# Tuning a nanobody against a DUF6898 protein

The target is a DUF6898 domain-containing protein from Ferruginivarius sediminum.

Target sequence: MREDRVIIEFLPQGRFVKVSAMDPQTLTEVTIVGDAARGEEQLKRAALNKLRYVLERDGGGRGPARGSGGGK

Starting nanobody, numbered sequentially rather than by an antibody scheme: QVQLVETGGGLVQPGGSLKLSCAASGSISSLKYMGWYRQAPGKQRELVATMYLDGSILSEDSVKGRFTISRDNAKNTVYLQMNSLKPEDTAVYYCNAMESITSKEIYWGQGTQVTVSS

Computed backbone of the complex, before any changes:
Amino acid sequence: MREDRVIIEFLPQGRFVKVSAMDPQTLTEVTIVGDAARGEEQLKRAALNKLRYVLERDGGGRGPARGSGGGK
Amino acid sequence: QVQLVETGGGLVQPGGSLKLSCAASGSISSLKYMGWYRQAPGKQRELVATMYLDGSILSEDSVKGRFTISRDNAKNTVYLQMNSLKPEDTAVYYCNAMESITSKEIYWGQGTQVTVSS
């Protein structure tokens, strides 16, 4: 996983924030919820760590099916 | 539902240029990410480039300087200008779009063939 290429989104929810991280190569996505007071860098690091764990456990192949197109 | 339609693929000689277009239609609220993936025979699909709604770009190192991604947000259309094409660029190029990275679906086009051969 190349951390400099991971897509990060923050969604504030009052005292908490949802942080989503996606690897654009595999399109694997994770979400964490954290205390907004912790700051963006700590929350980003947590999301990245979870994404790395998921990619390494699953072998990085949990993205879209090969050759599939369109929606459902 | 969002439908993506690619155009602009074809056969070109090494060193040549092509411009791909992908138009999104259907029930579109906002597509934060539009971009291009490619898949060569016997290889895994790989990211080529994606453009965020704010104009930020993420692209593969192997195409930097040769390929330029752009968007017309009013038309929900993404383009890929491909210059200095090489035989290793031969692949099916797929348009990709997402409303957000947590969206319910990732949208794909059916693909357009790009063939670079002498």
């Amino acid at each position: 996983m190349r951390e400099d290429r991971v897509i990060i989104e923050f969604l504030p929810q009052g005292r908490f924030v949802k942080v989503s991280a996606m690897d654009p190569q595999t399109l694997t996505e994770v979400t964490i919820v954290g205390d907004a007071a912790r700051g963006e860098e700590q929350l980003k690091r947590a999301a990245l760590n979870k994404l790395r764990y998921v990619l390494e456990r699953d072998g990085g192949g949990r993205g879209p099916a090969r050759g599939s197109g369109g929606g459902k | 539902q969002v439908q993506l339609v690619e155009t602009g693929g074809g056969l070109v000689q090494p060193g040549g240029s092509l411009k791909l277009s992908c138009a999104a239609s259907g029930s579109i609220s906002s597509l934060k990410y539009m971009g291009w993936y490619r898949q060569a025979p016997g290889k895994q699909r790989e990211l080529v480039a994606t453009m965020y709604l704010d104009g930020s770009i993420l692209s593969e190192d192997s195409v930097k300087g040769r390929f330029t991604i752009s968007r017309d947000n009013a038309k929900n259309t993404v383009y890929l200008q491909m210059n200095s094409l090489k035989p290793e660029d031969t692949a099916v190029y797929y348009c990709n779009a997402m409303e957000s990275i947590t969206s319910k679906e990732i949208y794909w086009g059916q693909g357009t063939q790009v063939t670079v051969s002498s």

All structures and binding changes described here are computed predictions, not measurements.

## The binder's loops and the target's strands

Is the Y52S+I106T variant predicted to be a better binder than the starting nanobody? No, it is predicted to be comparable. The binder's Y52, in CDR2, only grazes target I7, while I106 in CDR3 rests against target L27. Neither smaller replacement keeps a steady contact. One salt bridge forms (binder K104 to target E29) and another breaks (binder E60 to target R5). The starting design remains the parent sequence, the one on which new variants are built.

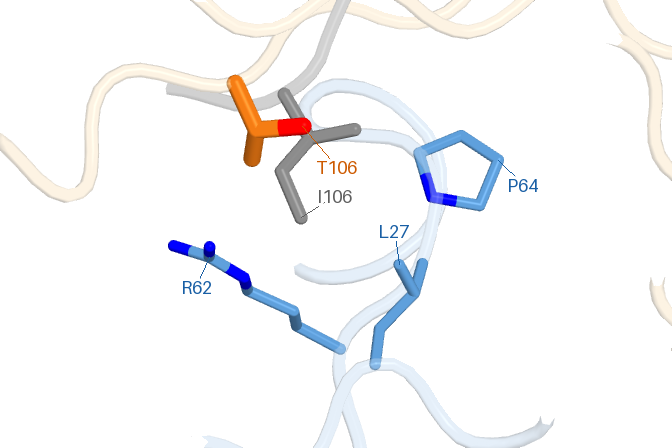
I106T near target L27, R62 and P64, with the old side chain in gray, the new one in orange and target residues in blue. The close-ups each come from a single predicted structure, whose polar contacts are dashed; the discussion ignores those that don't recur across predictions.

Would Y33R+L58A hurt the binder's grip on the target? Yes, predicted binding weakens greatly. In CDR1, Y33 lies against target I7 and hydrogen-bonds to E9, while L58 in CDR2 meets target R5 and P24. The variant cannot be placed reliably. Giving up both an aromatic ring and a leucine plausibly costs packing, though either substitution could be responsible.

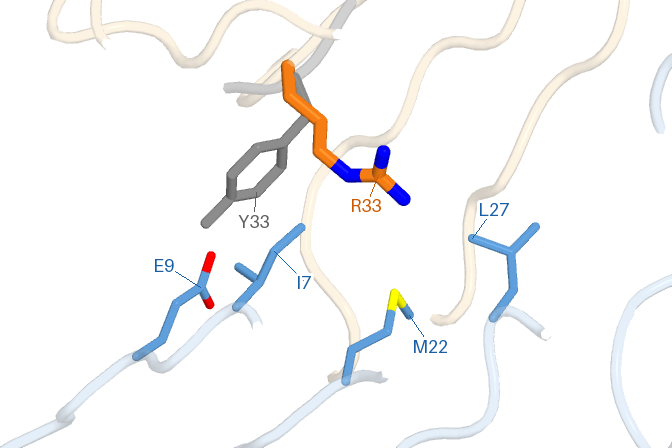
Y33R, overlaid on the parent's pose, with target I7, E9, M22 and L27.

Is K32F+I106T expected to enhance or reduce affinity? It is expected to reduce it sharply, and no dependable binding arrangement emerges. The binder's K32, in CDR1, only brushes target E9. Since I106T is tolerated alongside Y52S, suspicion falls on K32F, which removes a positive charge near that glutamate, but it is not tested alone.

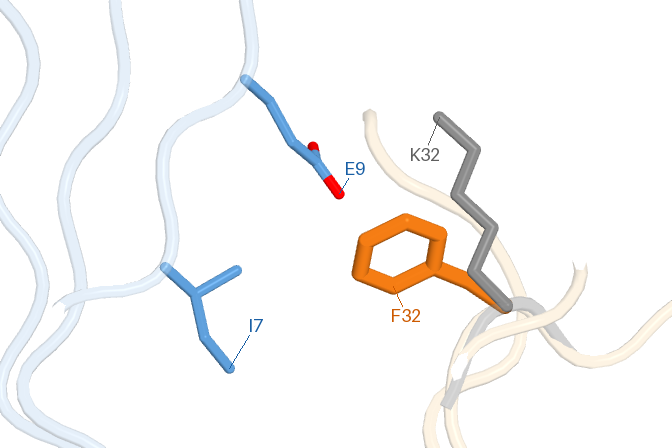
K32F, overlaid on the parent's pose, beside target I7 and E9.

## CDR3 and the surface around target M22

Does binding drop with S100F+I101Y? Yes, it is predicted to drop. The binder's S100 hardly reaches target E9, but I101 nestles among target I7, E9, S20, A21 and M22 and makes a backbone hydrogen bond to E9. Two aromatic rings may be too bulky here, although the variant's placement is too uncertain to show it.

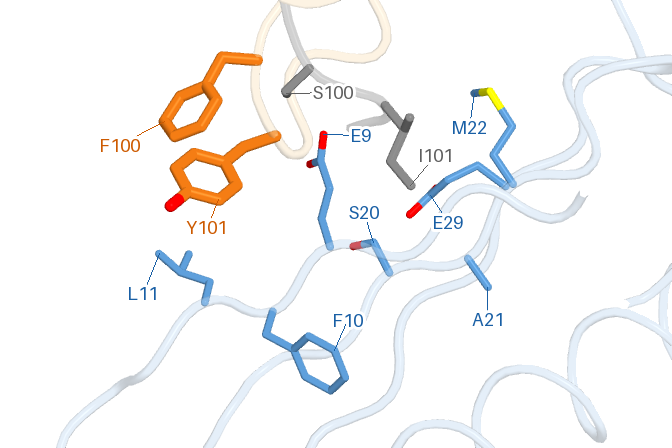
S100F+I101Y, overlaid on the parent's pose, with target E9, S20, A21 and M22.

Before I101T goes on an order sheet, does it hurt binding? Yes, predicted binding suffers badly. This lone substitution leaves no reliable pose, which isolates the importance of the binder's I101. Threonine branches like isoleucine but is shorter and carries a hydroxyl, so it probably cannot cover the greasy surface around target I7 and M22.

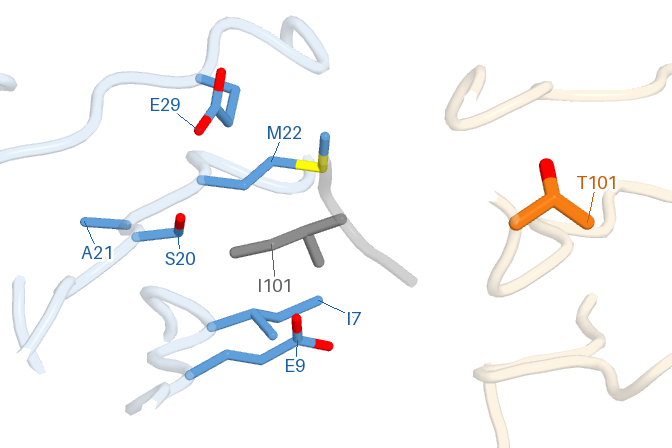
I101T, overlaid on the parent's pose, among target I7, E9, S20, A21 and M22.

Is I101H predicted to bind better than the parent sequence? No, it is predicted to be far worse, again without a clear placement. Histidine has more bulk than threonine, but it is flat and polar. Together the two results suggest that this patch of the target needs both the shape and the hydrophobicity of isoleucine.

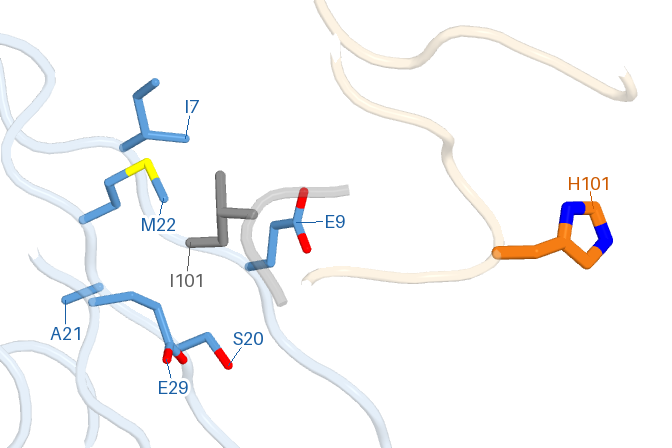
I101H, overlaid on the parent's pose, facing target I7, E9, S20, A21 and M22.

## CDR1 and CDR3 around target E9

Would Y33L+T102F loosen the binder's grip? No, binding is predicted to hold steady. The binder's T102 only skims target S20 and E29, whereas F102 spreads over target E9 to L11 and K18 to S20 and adds a backbone hydrogen bond to E9. Meanwhile binder L33 touches target I7 and P24 but lacks tyrosine's hydrogen bond to E9. The pose shifts, and the framework loses its polar links to target Q25 and R5. Gains and losses may cancel, and the parent sequence stays.

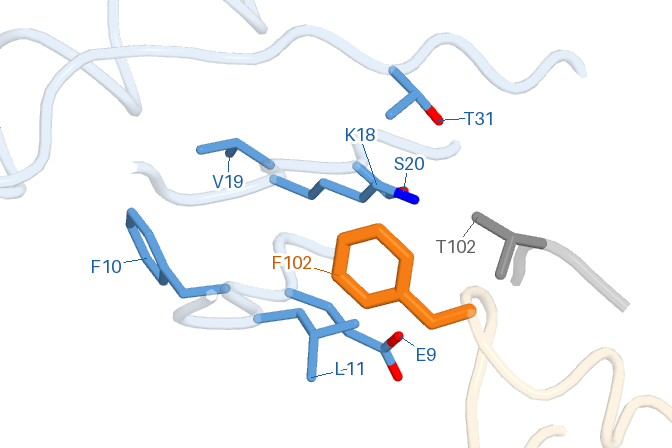
T102F against target E9, F10, L11, K18, V19 and S20.

Is S100H expected to raise or lower affinity? It is expected to do neither. Histidine, like serine, makes only glancing contact with target E9, so this binder position seems able to hold a larger polar group without profiting from it. Binder Y52 settles against target I7, with no evident benefit.

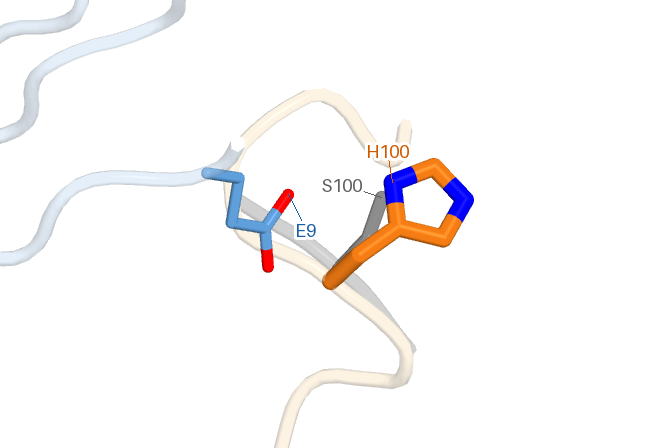
S100H beside target E9.

Does binding fall with K32I+S100T? Yes, it falls steeply in the prediction, and the complex has no trustworthy pose. Both original binder residues touch target E9 only lightly, so their contacts do not explain so large a loss. As with K32F, removing a positive charge near E9 may contribute.

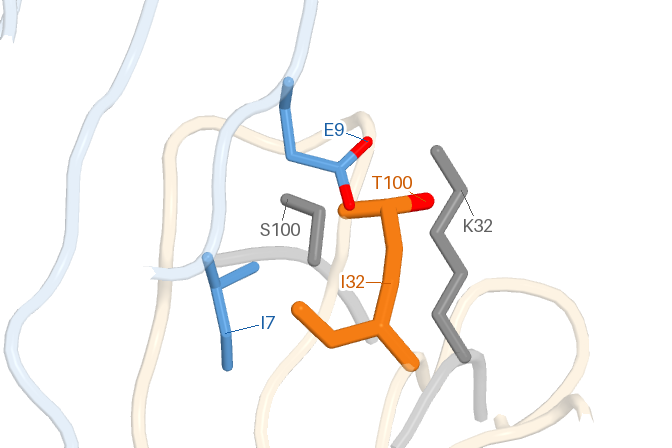
K32I+S100T with target I7 and E9.

Would Y33H+T102R cost the binder any affinity? Yes, predicted binding suffers. Histidine offers less ring surface than the binder's Y33 for covering target I7 and E9, and an arginine at 102 could sit uncomfortably near the target's positively charged K18. Both ideas are tentative, because the variant's position on the target is unresolved.

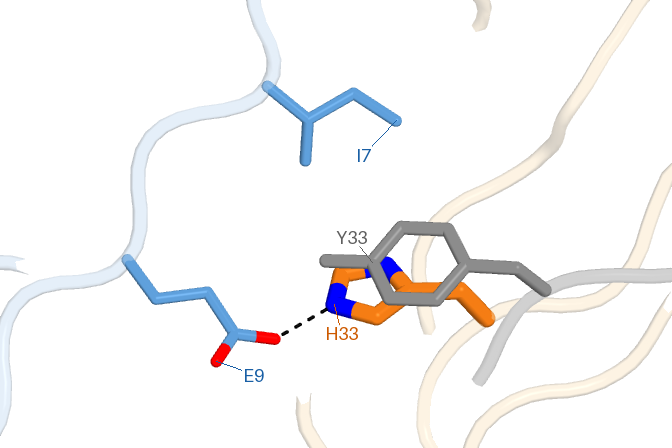
Y33H next to target I7 and E9.

Is I101R+E105H predicted to be the better binder? No, it is predicted to be worse, with no convincing pose. The binder's E105 has no lasting target contact, which makes I101R the likelier cause. A long, charged side chain in place of isoleucine would fit the trouble seen with the other replacements there.

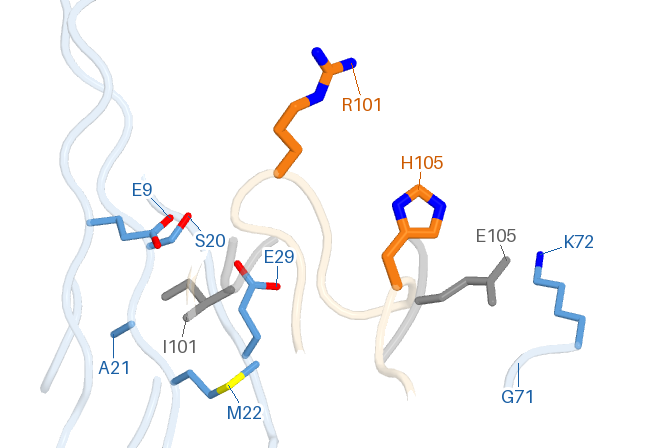
I101R+E105H, overlaid on the parent's pose, with target E9, S20, M22 and E29.

Would T102I+I106Y weaken the hold on the target? No, it is predicted to improve it. Where threonine made little contact, binder I102 lies against target E9, L11, K18 and S20 and forms a backbone hydrogen bond to E9. Isoleucine is hydrophobic and favors an extended backbone, which may suit these target strands. Binder Y106 gives up target L27 to touch M22 and hydrogen-bond to E29.

Elsewhere, binder S100 replaces Y33 as a hydrogen-bond partner of target E9, and binder K104 forms a salt bridge with target E29. Neither substitution can take sole credit, and both enter the parent sequence.

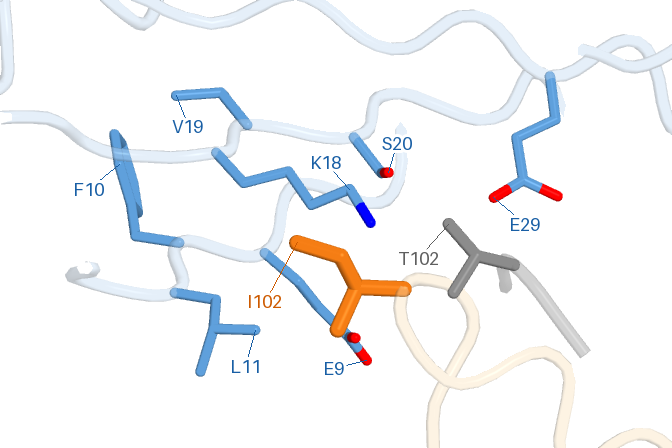
T102I among target E9, F10, L11, K18 and S20.

## CDR2 at target R5, with neighbors in CDR3

Is S56L+I102M expected to enhance or reduce affinity? It is expected to reduce it relative to the new parent sequence. Binder S56 grazes target R5, and leucine finds no steady partner there. M102 keeps isoleucine's contacts and adds target V19, but binder S100 loses target E9, and binder Y106 loses target M22 and E29. The cost may lie in that rearrangement of CDR3, even though binder Y33 regains E9.

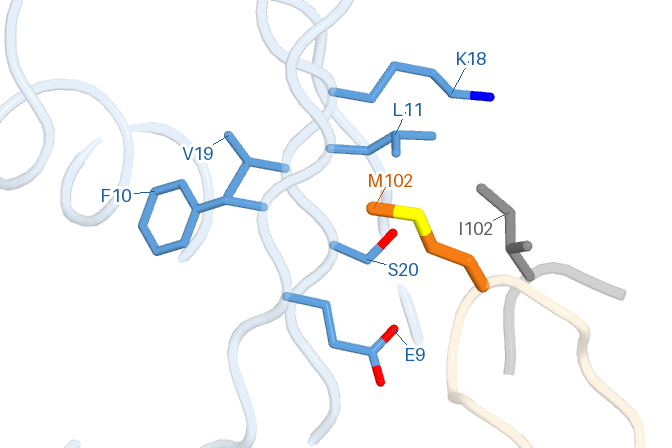
I102M, with the parent overlaid on the new pose, near target E9, L11, K18, V19 and S20.

Does binding drop with L58Y+K104R? Yes, modelled binding drops. In the parent sequence, L58 touches target R2, R5 and P24, while tyrosine keeps only R5. Binder R104 preserves the salt bridge to target E29, so a poorer fit of the rigid ring at 58 is the more plausible explanation.

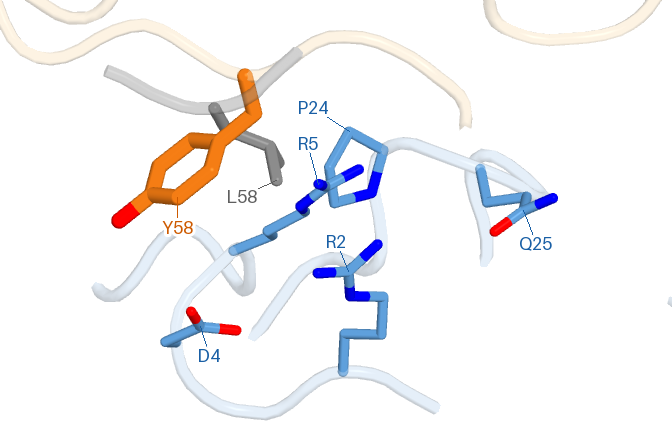
L58Y with target R2, D4, R5, P24 and Q25.

Before anyone orders Y52L+S59A, does it hurt binding? Yes, binding is predicted to suffer. The binder's Y52 now leans on target R5 and hydrogen-bonds to its backbone, and the shorter leucine, with no hydroxyl, does neither. Binder A59 gains a backbone hydrogen bond to R5, but S100 and Y106 again lose their target partners, so the damage may extend into CDR3.

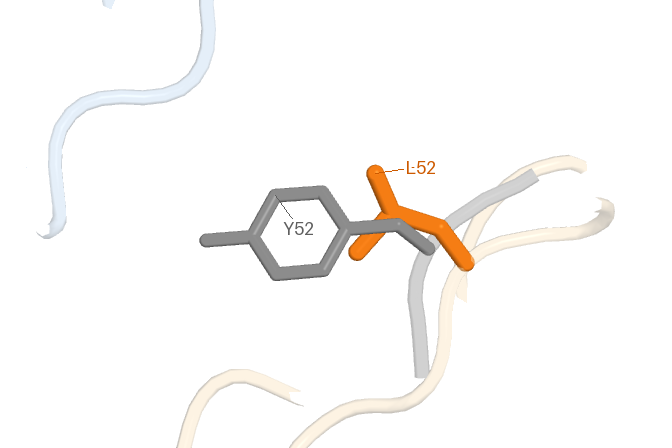
Y52L, with the parent overlaid on the new pose and no target residue near enough to draw.

## The side chains facing target I7 and E29

Is M98L predicted to make a better binder? Yes, it is predicted to be better. This CDR3 position trades methionine's contact with target M22 for leucine's contact with target I7. Binder Y106 also leaves M22, while binder K32 settles against target I7 and E9 and forms a salt bridge with the glutamate. The more compact leucine may help partly by letting CDR1 seat more closely. M98L joins the parent sequence.

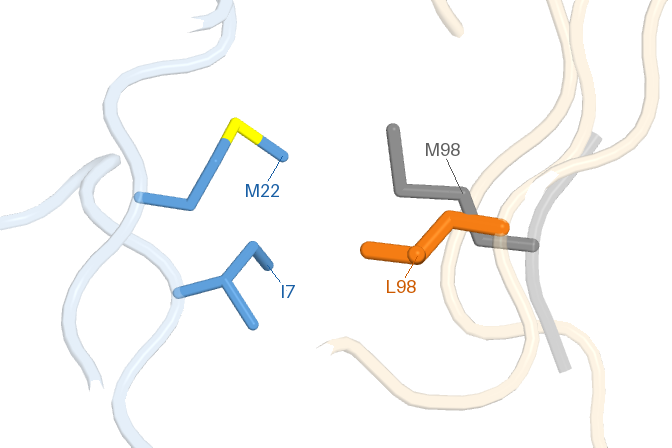
M98L, with the parent overlaid on the new pose, beside target I7 and M22.

Would K104N+Y106R hurt the binder's grip? No, it is predicted to strengthen it. In the parent sequence, target E29 takes a salt bridge from binder K104 and a hydrogen bond from binder Y106. In the variant, R106 supplies the salt bridge and N104 has no steady contact. Position 106 may be the better place from which to offer a positive charge, though the two effects are not separated. Both substitutions carry forward.

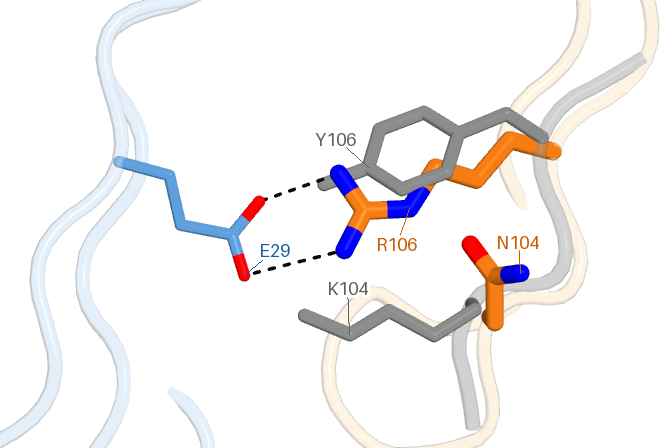
K104N+Y106R, with the parent overlaid on the new pose, around target E29.

Is Y33I+S100Y expected to raise or lower affinity? It is expected to lower it greatly. Binder Y33 now covers target I7, M22 and P24, and binder S100 hydrogen-bonds to target E9. The variant has no reliable placement, but isoleucine may cover too little of that patch, and tyrosine may crowd the space beside E9.

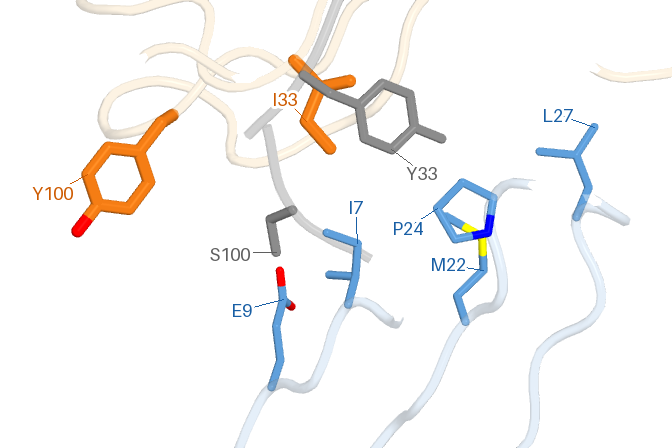
Y33I+S100Y, overlaid on the parent's pose, with target I7, E9, M22 and P24.

Does binding drop with Y33A alone? Yes, predicted binding plunges. Alanine keeps none of tyrosine's contacts with target I7, M22 and P24. Binder Y52 picks up I7, apparently to little effect, and binder L58 loses target Q25. A methyl group seems far too small for this hydrophobic surface.

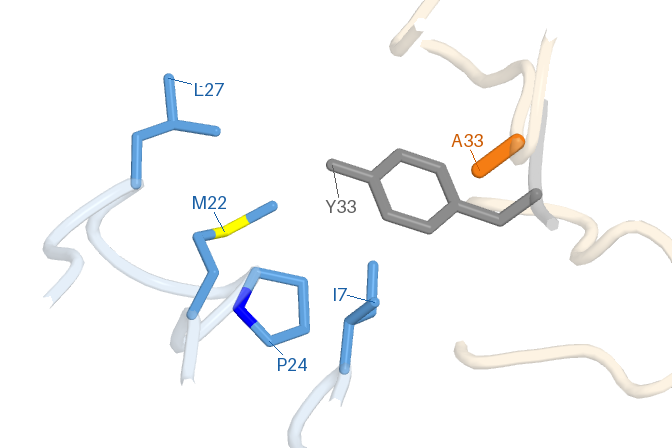
Y33A facing target I7, M22, P24 and L27.

## What this target wants from a binder

The best design carries M98L+T102I+K104N+I106R. It is predicted to bind far better than the starting nanobody, with a confidently modelled interface.

Its sequence: QVQLVETGGGLVQPGGSLKLSCAASGSISSLKYMGWYRQAPGKQRELVATMYLDGSILSEDSVKGRFTISRDNAKNTVYLQMNSLKPEDTAVYYCNALESIISNERYWGQGTQVTVSS

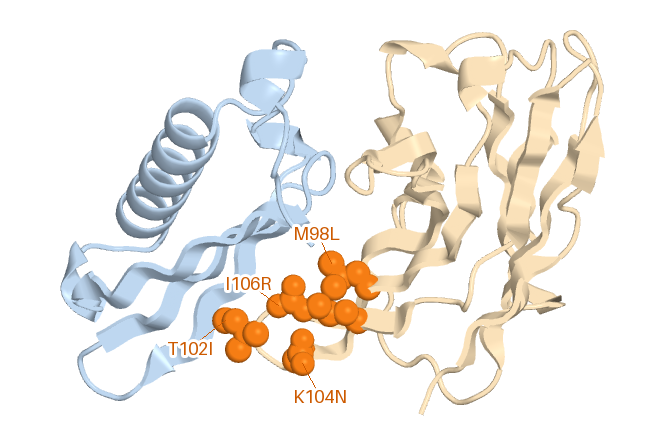
The final complex, with the target in pale blue, the binder in pale orange and the side chains that differ from the start as orange spheres.

The predictions favor a hydrophobic center built on binder I101 and Y33, which cover the target's I7 and M22 and their neighbors. Leucine is preferred to methionine at binder position 98. Isoleucine at 102, introduced as part of a pair, extends the interface to target L11 and adds a backbone hydrogen bond to E9.

Around that center, the favored design meets the target's glutamates with complementary groups: binder K32 and S100 for E9, and binder R106 for E29. In CDR2, Y52, S56 and L58 hold target R5, while framework residues Y37, L47 and W108 cover target P24, Q25 and L27.

The predictions argue most directly against a polar replacement for binder I101 or a tiny side chain at 33, where leucine is tolerated in the company of T102F. Paired substitutions also suggest, less firmly, avoiding hydrophobic replacements for K32 and keeping leucine at 58.